# Editing a minibinder for YtxJ

The target is the bacterial bacillithiol system redox-active protein YtxJ.

Target sequence: MVHSCKTLADFEQLQQNSYHKPVFLFKHSSICPVSSRAWQEFKQFLSANPTYEYWRVLAVEDRALSRQIAEICGVTHQSPQVILFHQGQAIWHQSHLYITSEALLQAVQSLIPSTR

Starting binder sequence: QLDPRFQRFREALEPMLNAALRAGDDEAVEFIIRMMDDIDNALMQLPDDDDDDVGFYAFLEIYLRYVQQ

Every structure and binding outcome here comes from computational prediction, not measurement.

## I32V, M36F, M44D

Problem: Would I32V, M36F and M44D together be a step backward for this binder?

Solution: Yes, predicted binding worsens sharply. Originally, binder M36 rests on target I31 and C32, M44 lies against target R63, S66, R67 and H77, and I32 makes no lasting contact. The candidate has no reliable placement, so the cause is unclear. The starting design remains the running best.

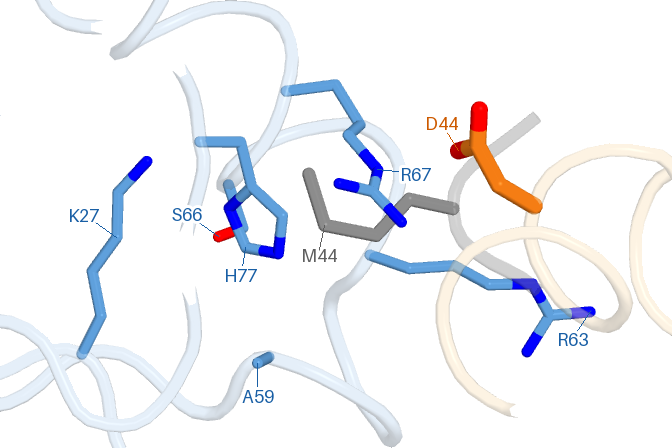
M44D near target R63, R67 and H77, with the old side chain gray, the new orange and target residues blue. Dashes in these pictures mark polar contacts in a single prediction; only those that persist from model to model count as bonds in the text.

## L13M, L17F, V29I

Problem: Would you expect L13M, L17F and V29I to loosen the binder's hold?

Solution: No, the predicted hold tightens. In the binder's first helix, F17 keeps leucine's contacts with target P33 and V34 and adds R37, plausibly because its ring covers more surface. M13 still meets target P33, and I29 still only grazes target L97. All three edits carry forward.

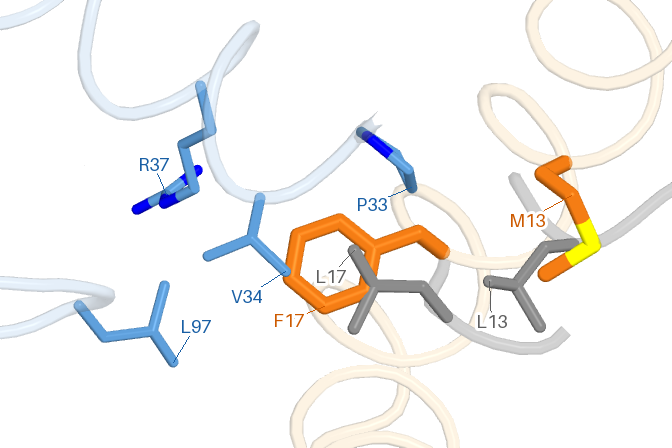
L17F and L13M beside target P33, V34 and R37.

## E14G, D40R, E61R

Problem: True or false: compared with the running best, E14G, D40R and E61R change binding very little.

Solution: False; predicted binding deteriorates greatly, and the placement becomes uncertain. Binder E14 had touched target P33, D40 had hydrogen-bonded to target H77, and binder E61 had no regular partner. Glycine may weaken the first helix, or arginine may crowd position 40.

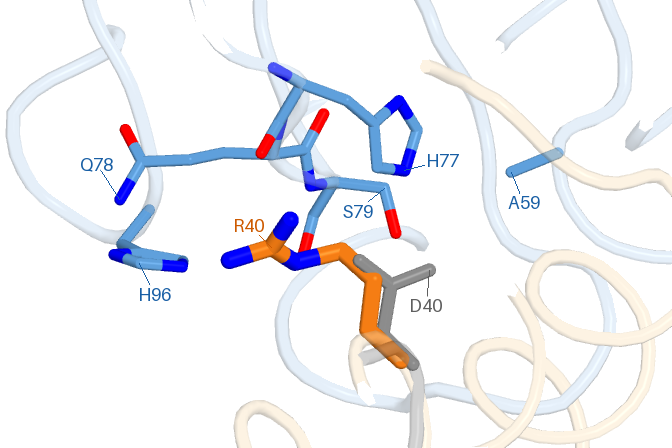
D40R, overlaid on the earlier pose, near target H77 and S79.

## L43I, M44Y, D48Y

Problem: If the binder carried L43I, M44Y and D48Y, would binding get stronger?

Solution: No, it is predicted to weaken instead. Binder I43 still meets target V60, but Y44 loses methionine's packing against target R63. Y48 gives up contact with target A64 and a salt bridge to R67. New backbone hydrogen bonds to target R63 apparently fail to compensate.

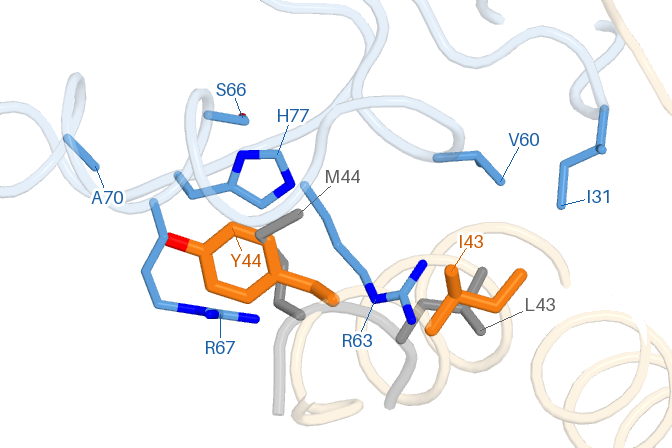
M44Y and L43I near target V60, R63, R67 and H77.

## D40G, D48K

Problem: Would D40G with D48K be a step backward?

Solution: Yes, modelled binding worsens severely, with no dependable pose. Glycine cannot make aspartate's side-chain hydrogen bond to target H77 and may destabilize the binder's second helix. Lysine cannot keep the salt bridge to target R67. Either edit could contribute.

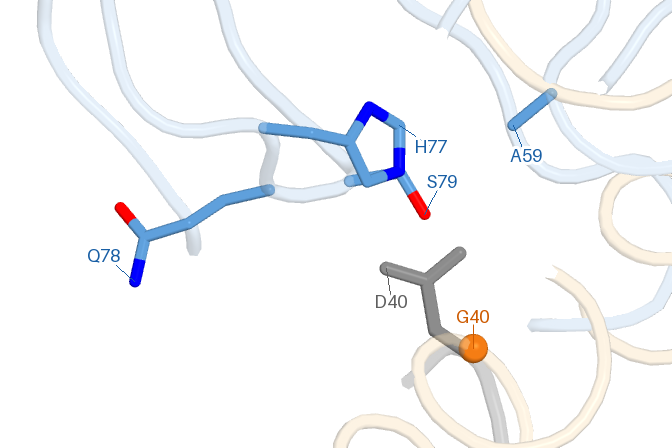
D40G, overlaid on the earlier pose, near target H77 and S79.

## M44D, F59V

Problem: Would you expect M44D and F59V to loosen the hold?

Solution: No, the computed hold tightens, and both edits are kept. Binder D44 stops packing against target R63 but retains H77 and the backbone hydrogen bond to R67; its charge may suit these arginines. V59 newly brushes target I31. Evidently M44D alone need not cause the first candidate's collapse.

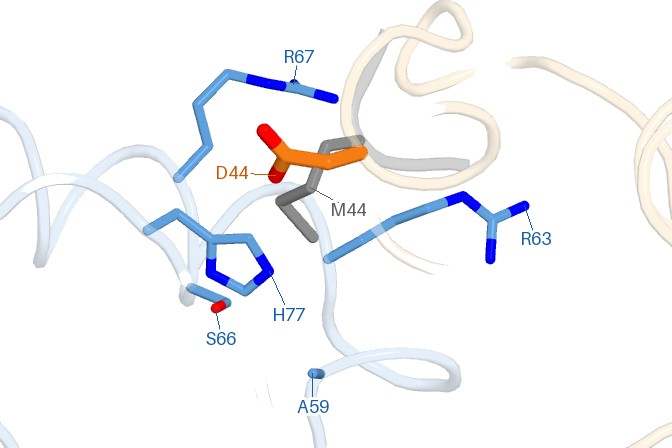
M44D among target R63, R67 and H77.

## L2D, E14R, D44P

Problem: True or false: L2D, E14R and D44P change binding very little.

Solution: False; predicted binding deteriorates badly, and the binder sits differently. Position 2 exchanges target I31 and E61 for V60 and a salt bridge to R63, while position 14's light contact shifts from target P33 and S36 to I31. P44 loses the backbone hydrogen bond to target R67 and may distort the second helix's end.

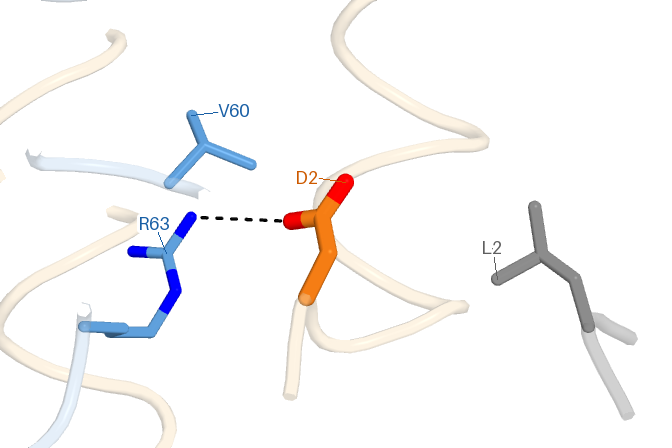
L2D near target V60 and R63, with the old binder overlaid on the new pose.

## D48R, D50A, G55L

Problem: With D48R, D50A and G55L, would binding get stronger?

Solution: Yes, it is predicted to strengthen, and all three edits are retained. Binder positions 48 and 50 surrender salt bridges to target R67 and R63, respectively, so neither bridge seems essential. In the third helix, L55 now leans on target R63, whose hydrocarbon stretch may welcome a leucine.

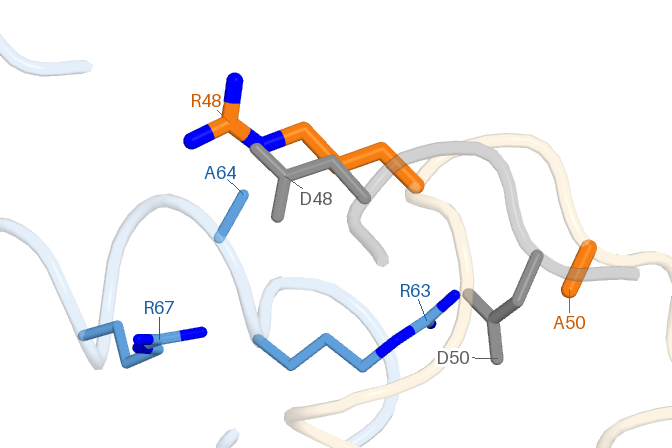
D48R and D50A near target R63, A64 and R67.

## L43I, L55R

Problem: Would L43I with L55R be a step backward?

Solution: Yes, predicted binding worsens greatly. Binder I43 keeps leucine's contacts with target V60 and R63. R55 trades packing against target R63 for a hydrogen bond to V60's backbone, and repulsion between the arginines may hurt. L43I appears in an earlier losing candidate too, so it remains suspect.

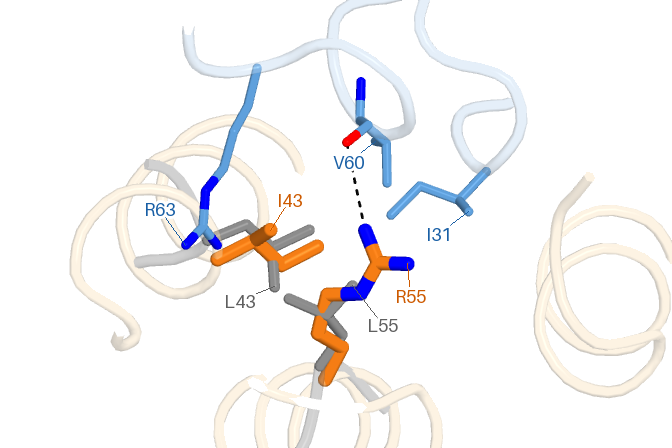
L43I and L55R near target I31, V60 and R63.

## D37A, L43D

Problem: Would you expect D37A and L43D to loosen the hold?

Solution: Yes, the modelled hold loosens drastically, leaving no trustworthy pose. Binder D37 had only skimmed target H96, whereas L43 had nestled against target V60. Placing a charge against that nonpolar surface is the likelier problem.

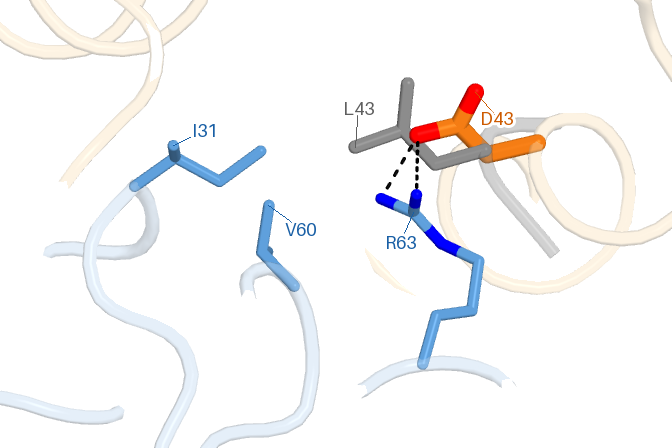
L43D near target I31, V60 and R63.

## R10F, P47Y

Problem: True or false: R10F and P47Y change binding very little.

Solution: True, as predicted, so the running best stands. Binder F10 loses arginine's hydrogen bond to target S30's backbone but extends its packing from I31 and C32 to P33 and S36, perhaps an even trade. Y47 preserves proline's backbone hydrogen bond to target R63.

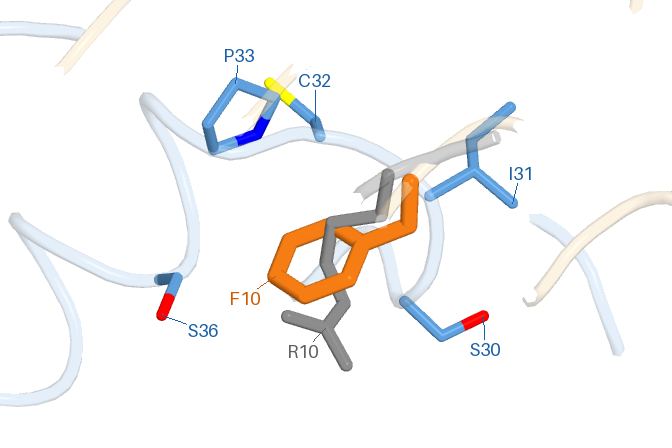
R10F beside target S30, I31, C32, P33 and S36.

## D37F, D40N

Problem: If the binder carried D37F and D40N, would binding get stronger?

Solution: No, it is predicted to weaken greatly. Binder F37 loses aspartate's faint contact with target H96, and N40 hydrogen-bonds to target S79's backbone instead of H77. Binder I33 also leaves target V34 and H96, suggesting that the second helix sits less snugly.

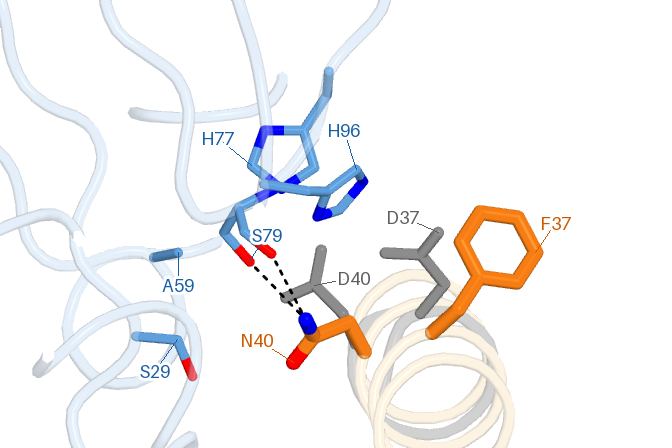
D40N and D37F near target H77, S79 and H96.

## F6L, F9V

Problem: Would F6L with F9V be a step backward?

Solution: Yes, predicted binding worsens. Binder F6 had rested against target I31, with F9 brushing it; L6 only grazes it, and V9 loses touch. The smaller side chains probably cover this hydrophobic residue less well.

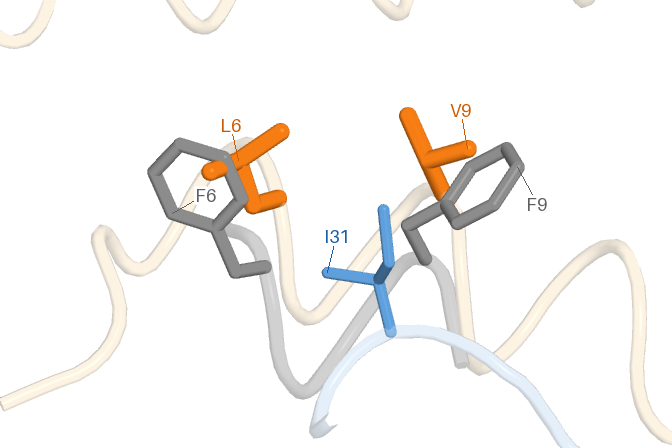
F6L and F9V beside target I31.

## M36F, D40H

Problem: Would you expect M36F and D40H to loosen the hold?

Solution: No, the predicted hold tightens, and both edits carry forward. Binder F36 adds target P33 to methionine's I31 and C32. H40 exchanges the hydrogen bond to target H77 for one to S29 and lies against S29 and C32. Both rings plausibly fit this target loop, though their contributions cannot be separated.

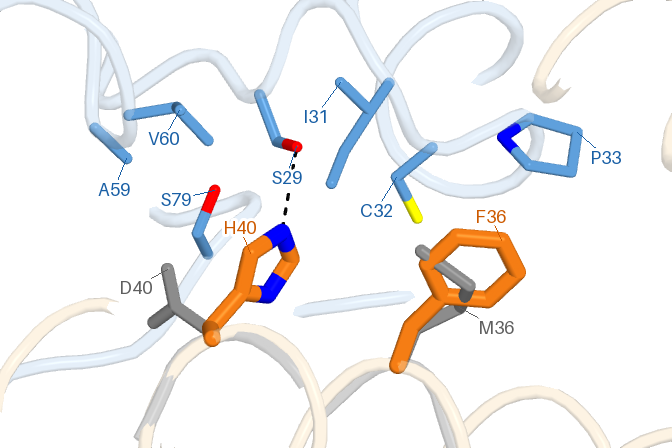
D40H and M36F beside target S29, I31, C32 and P33.

## E11D, E27A

Problem: True or false: E11D and E27A change binding very little.

Solution: True; computed binding holds level, and neither edit is adopted. Neither binder position maintains contact with the target, before or after. Binder R10 loses its hydrogen bond to target S30 without evident cost.

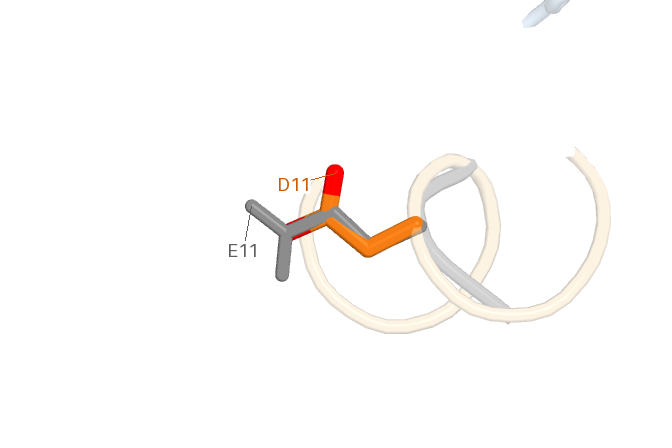
E11D, with no target residue close enough to draw.

## R10H, A23D, R48P

Problem: With R10H, A23D and R48P, would binding get stronger?

Solution: No, predicted binding stays about the same, and the running best is unchanged. Binder H10 hydrogen-bonds to target S36 instead of S30 and adds packing against P33, possibly balancing the loss. P48 settles against target A64, which arginine only brushed. Position 23 stays clear of the target.

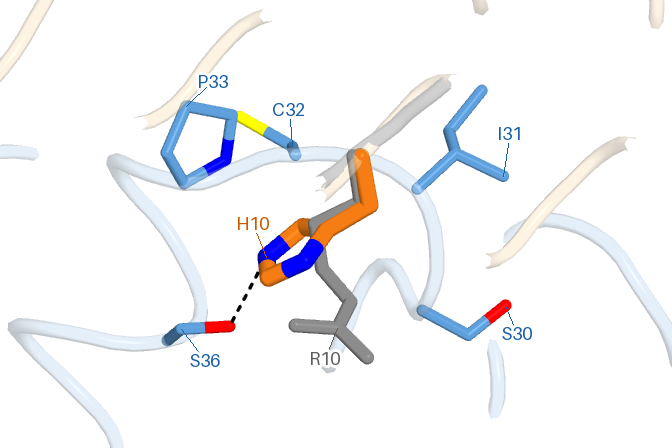
R10H near target S30, P33 and S36.

## R10H, R48P, Q68A

Problem: Would R10H, R48P and Q68A be a step backward?

Solution: No, the prediction is more like standing still, and none is kept. Binder H10 again swaps target S30 for S36, P48 merely skims target R63, and position 68 has no lasting contact either way. Positions 10 and 48 appear tolerant.

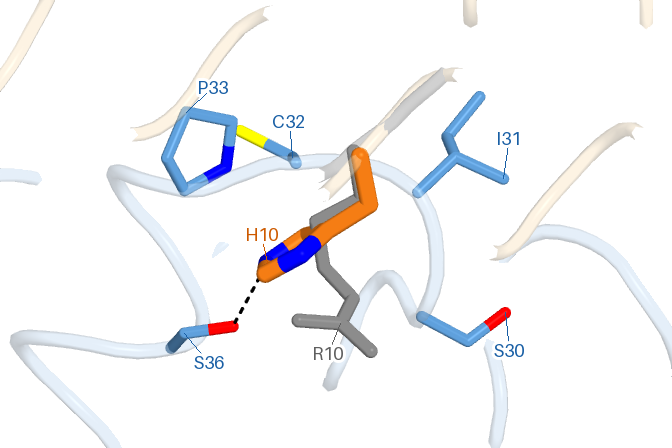
R10H beside target I31, C32, P33 and S36.

## M13L, F36Y

Problem: Would you expect M13L and F36Y to loosen the hold?

Solution: No, the modelled hold is essentially unchanged, so the running best stays. Binder Y36 keeps phenylalanine's contacts and adds a hydrogen bond to target I31's backbone. Lighter contact between L13 and target P33, and lost packing at binder I33 and H40, may offset that gain.

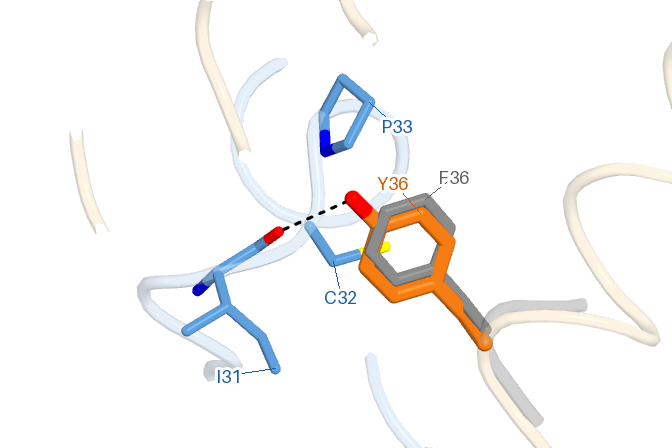
F36Y beside target I31, C32 and P33.

## I33T, H40Y, D44Q

Problem: True or false: I33T, H40Y and D44Q change binding very little.

Solution: False; predicted binding deteriorates steeply, with no credible placement. Binder I33 had pressed against target V34 and H96, H40 had engaged target S29 and C32, and D44 had made only glancing contacts. Threonine may offer too little hydrophobic surface, or tyrosine may be too large.

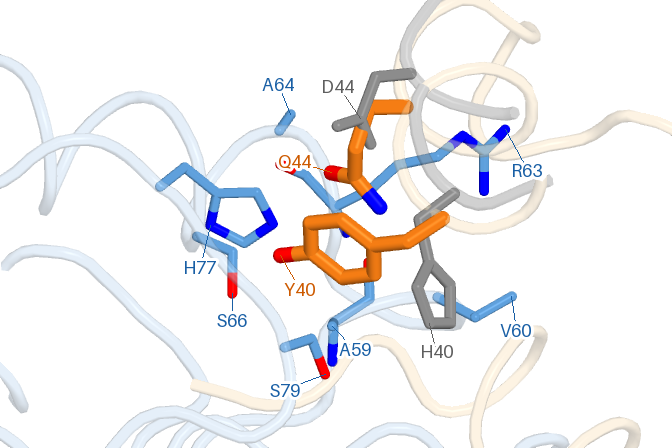
H40Y and D44Q, overlaid on the earlier pose, near target R63, H77 and S79.

## What this target wants from a binder

The best design overall is the candidate adding M36F and D40H, which also carries L13M, L17F, V29I, M44D, D48R, D50A, G55L and F59V. It is predicted to bind far better than the starting design, with a confidently modelled interface.

Final binder sequence: QLDPRFQRFREAMEPMFNAALRAGDDEAIEFIIRMFDDIHNALDQLPRDADDDVLFYAVLEIYLRYVQQ

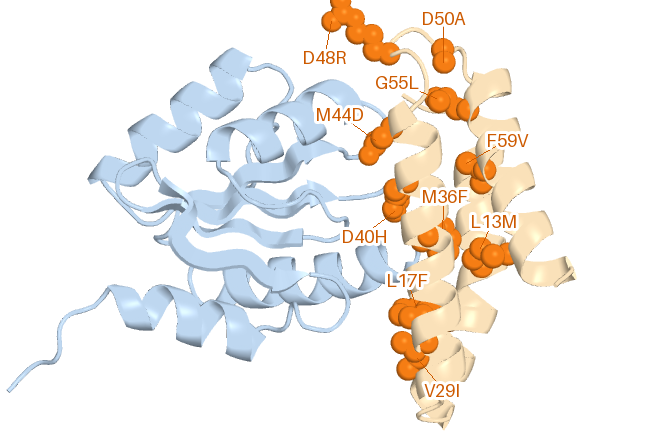
The final complex, with the target pale blue, the binder pale orange and side chains that differ from the start as orange spheres.

The predictions favor hydrophobic cover over target I31 through V34: aromatic rings at binder positions 6, 17 and 36, methionine or leucine at 13, and isoleucine at 33. At binder position 40 they favor histidine, which both packs against and hydrogen-bonds to target S29. Leucines at binder positions 43 and 55 suit target V60 and R63, respectively. Binder position 10 accepts arginine, histidine or phenylalanine, and the salt bridges from 48 and 50 appear dispensable.

The predictions argue against shrinking binder F6 and F9 together, replacing L43, or placing arginine at 55 or proline at 44. Candidates with glycine, arginine, asparagine or tyrosine at 40 also fare poorly. Because every candidate combines edits, these preferences for individual positions remain inferences.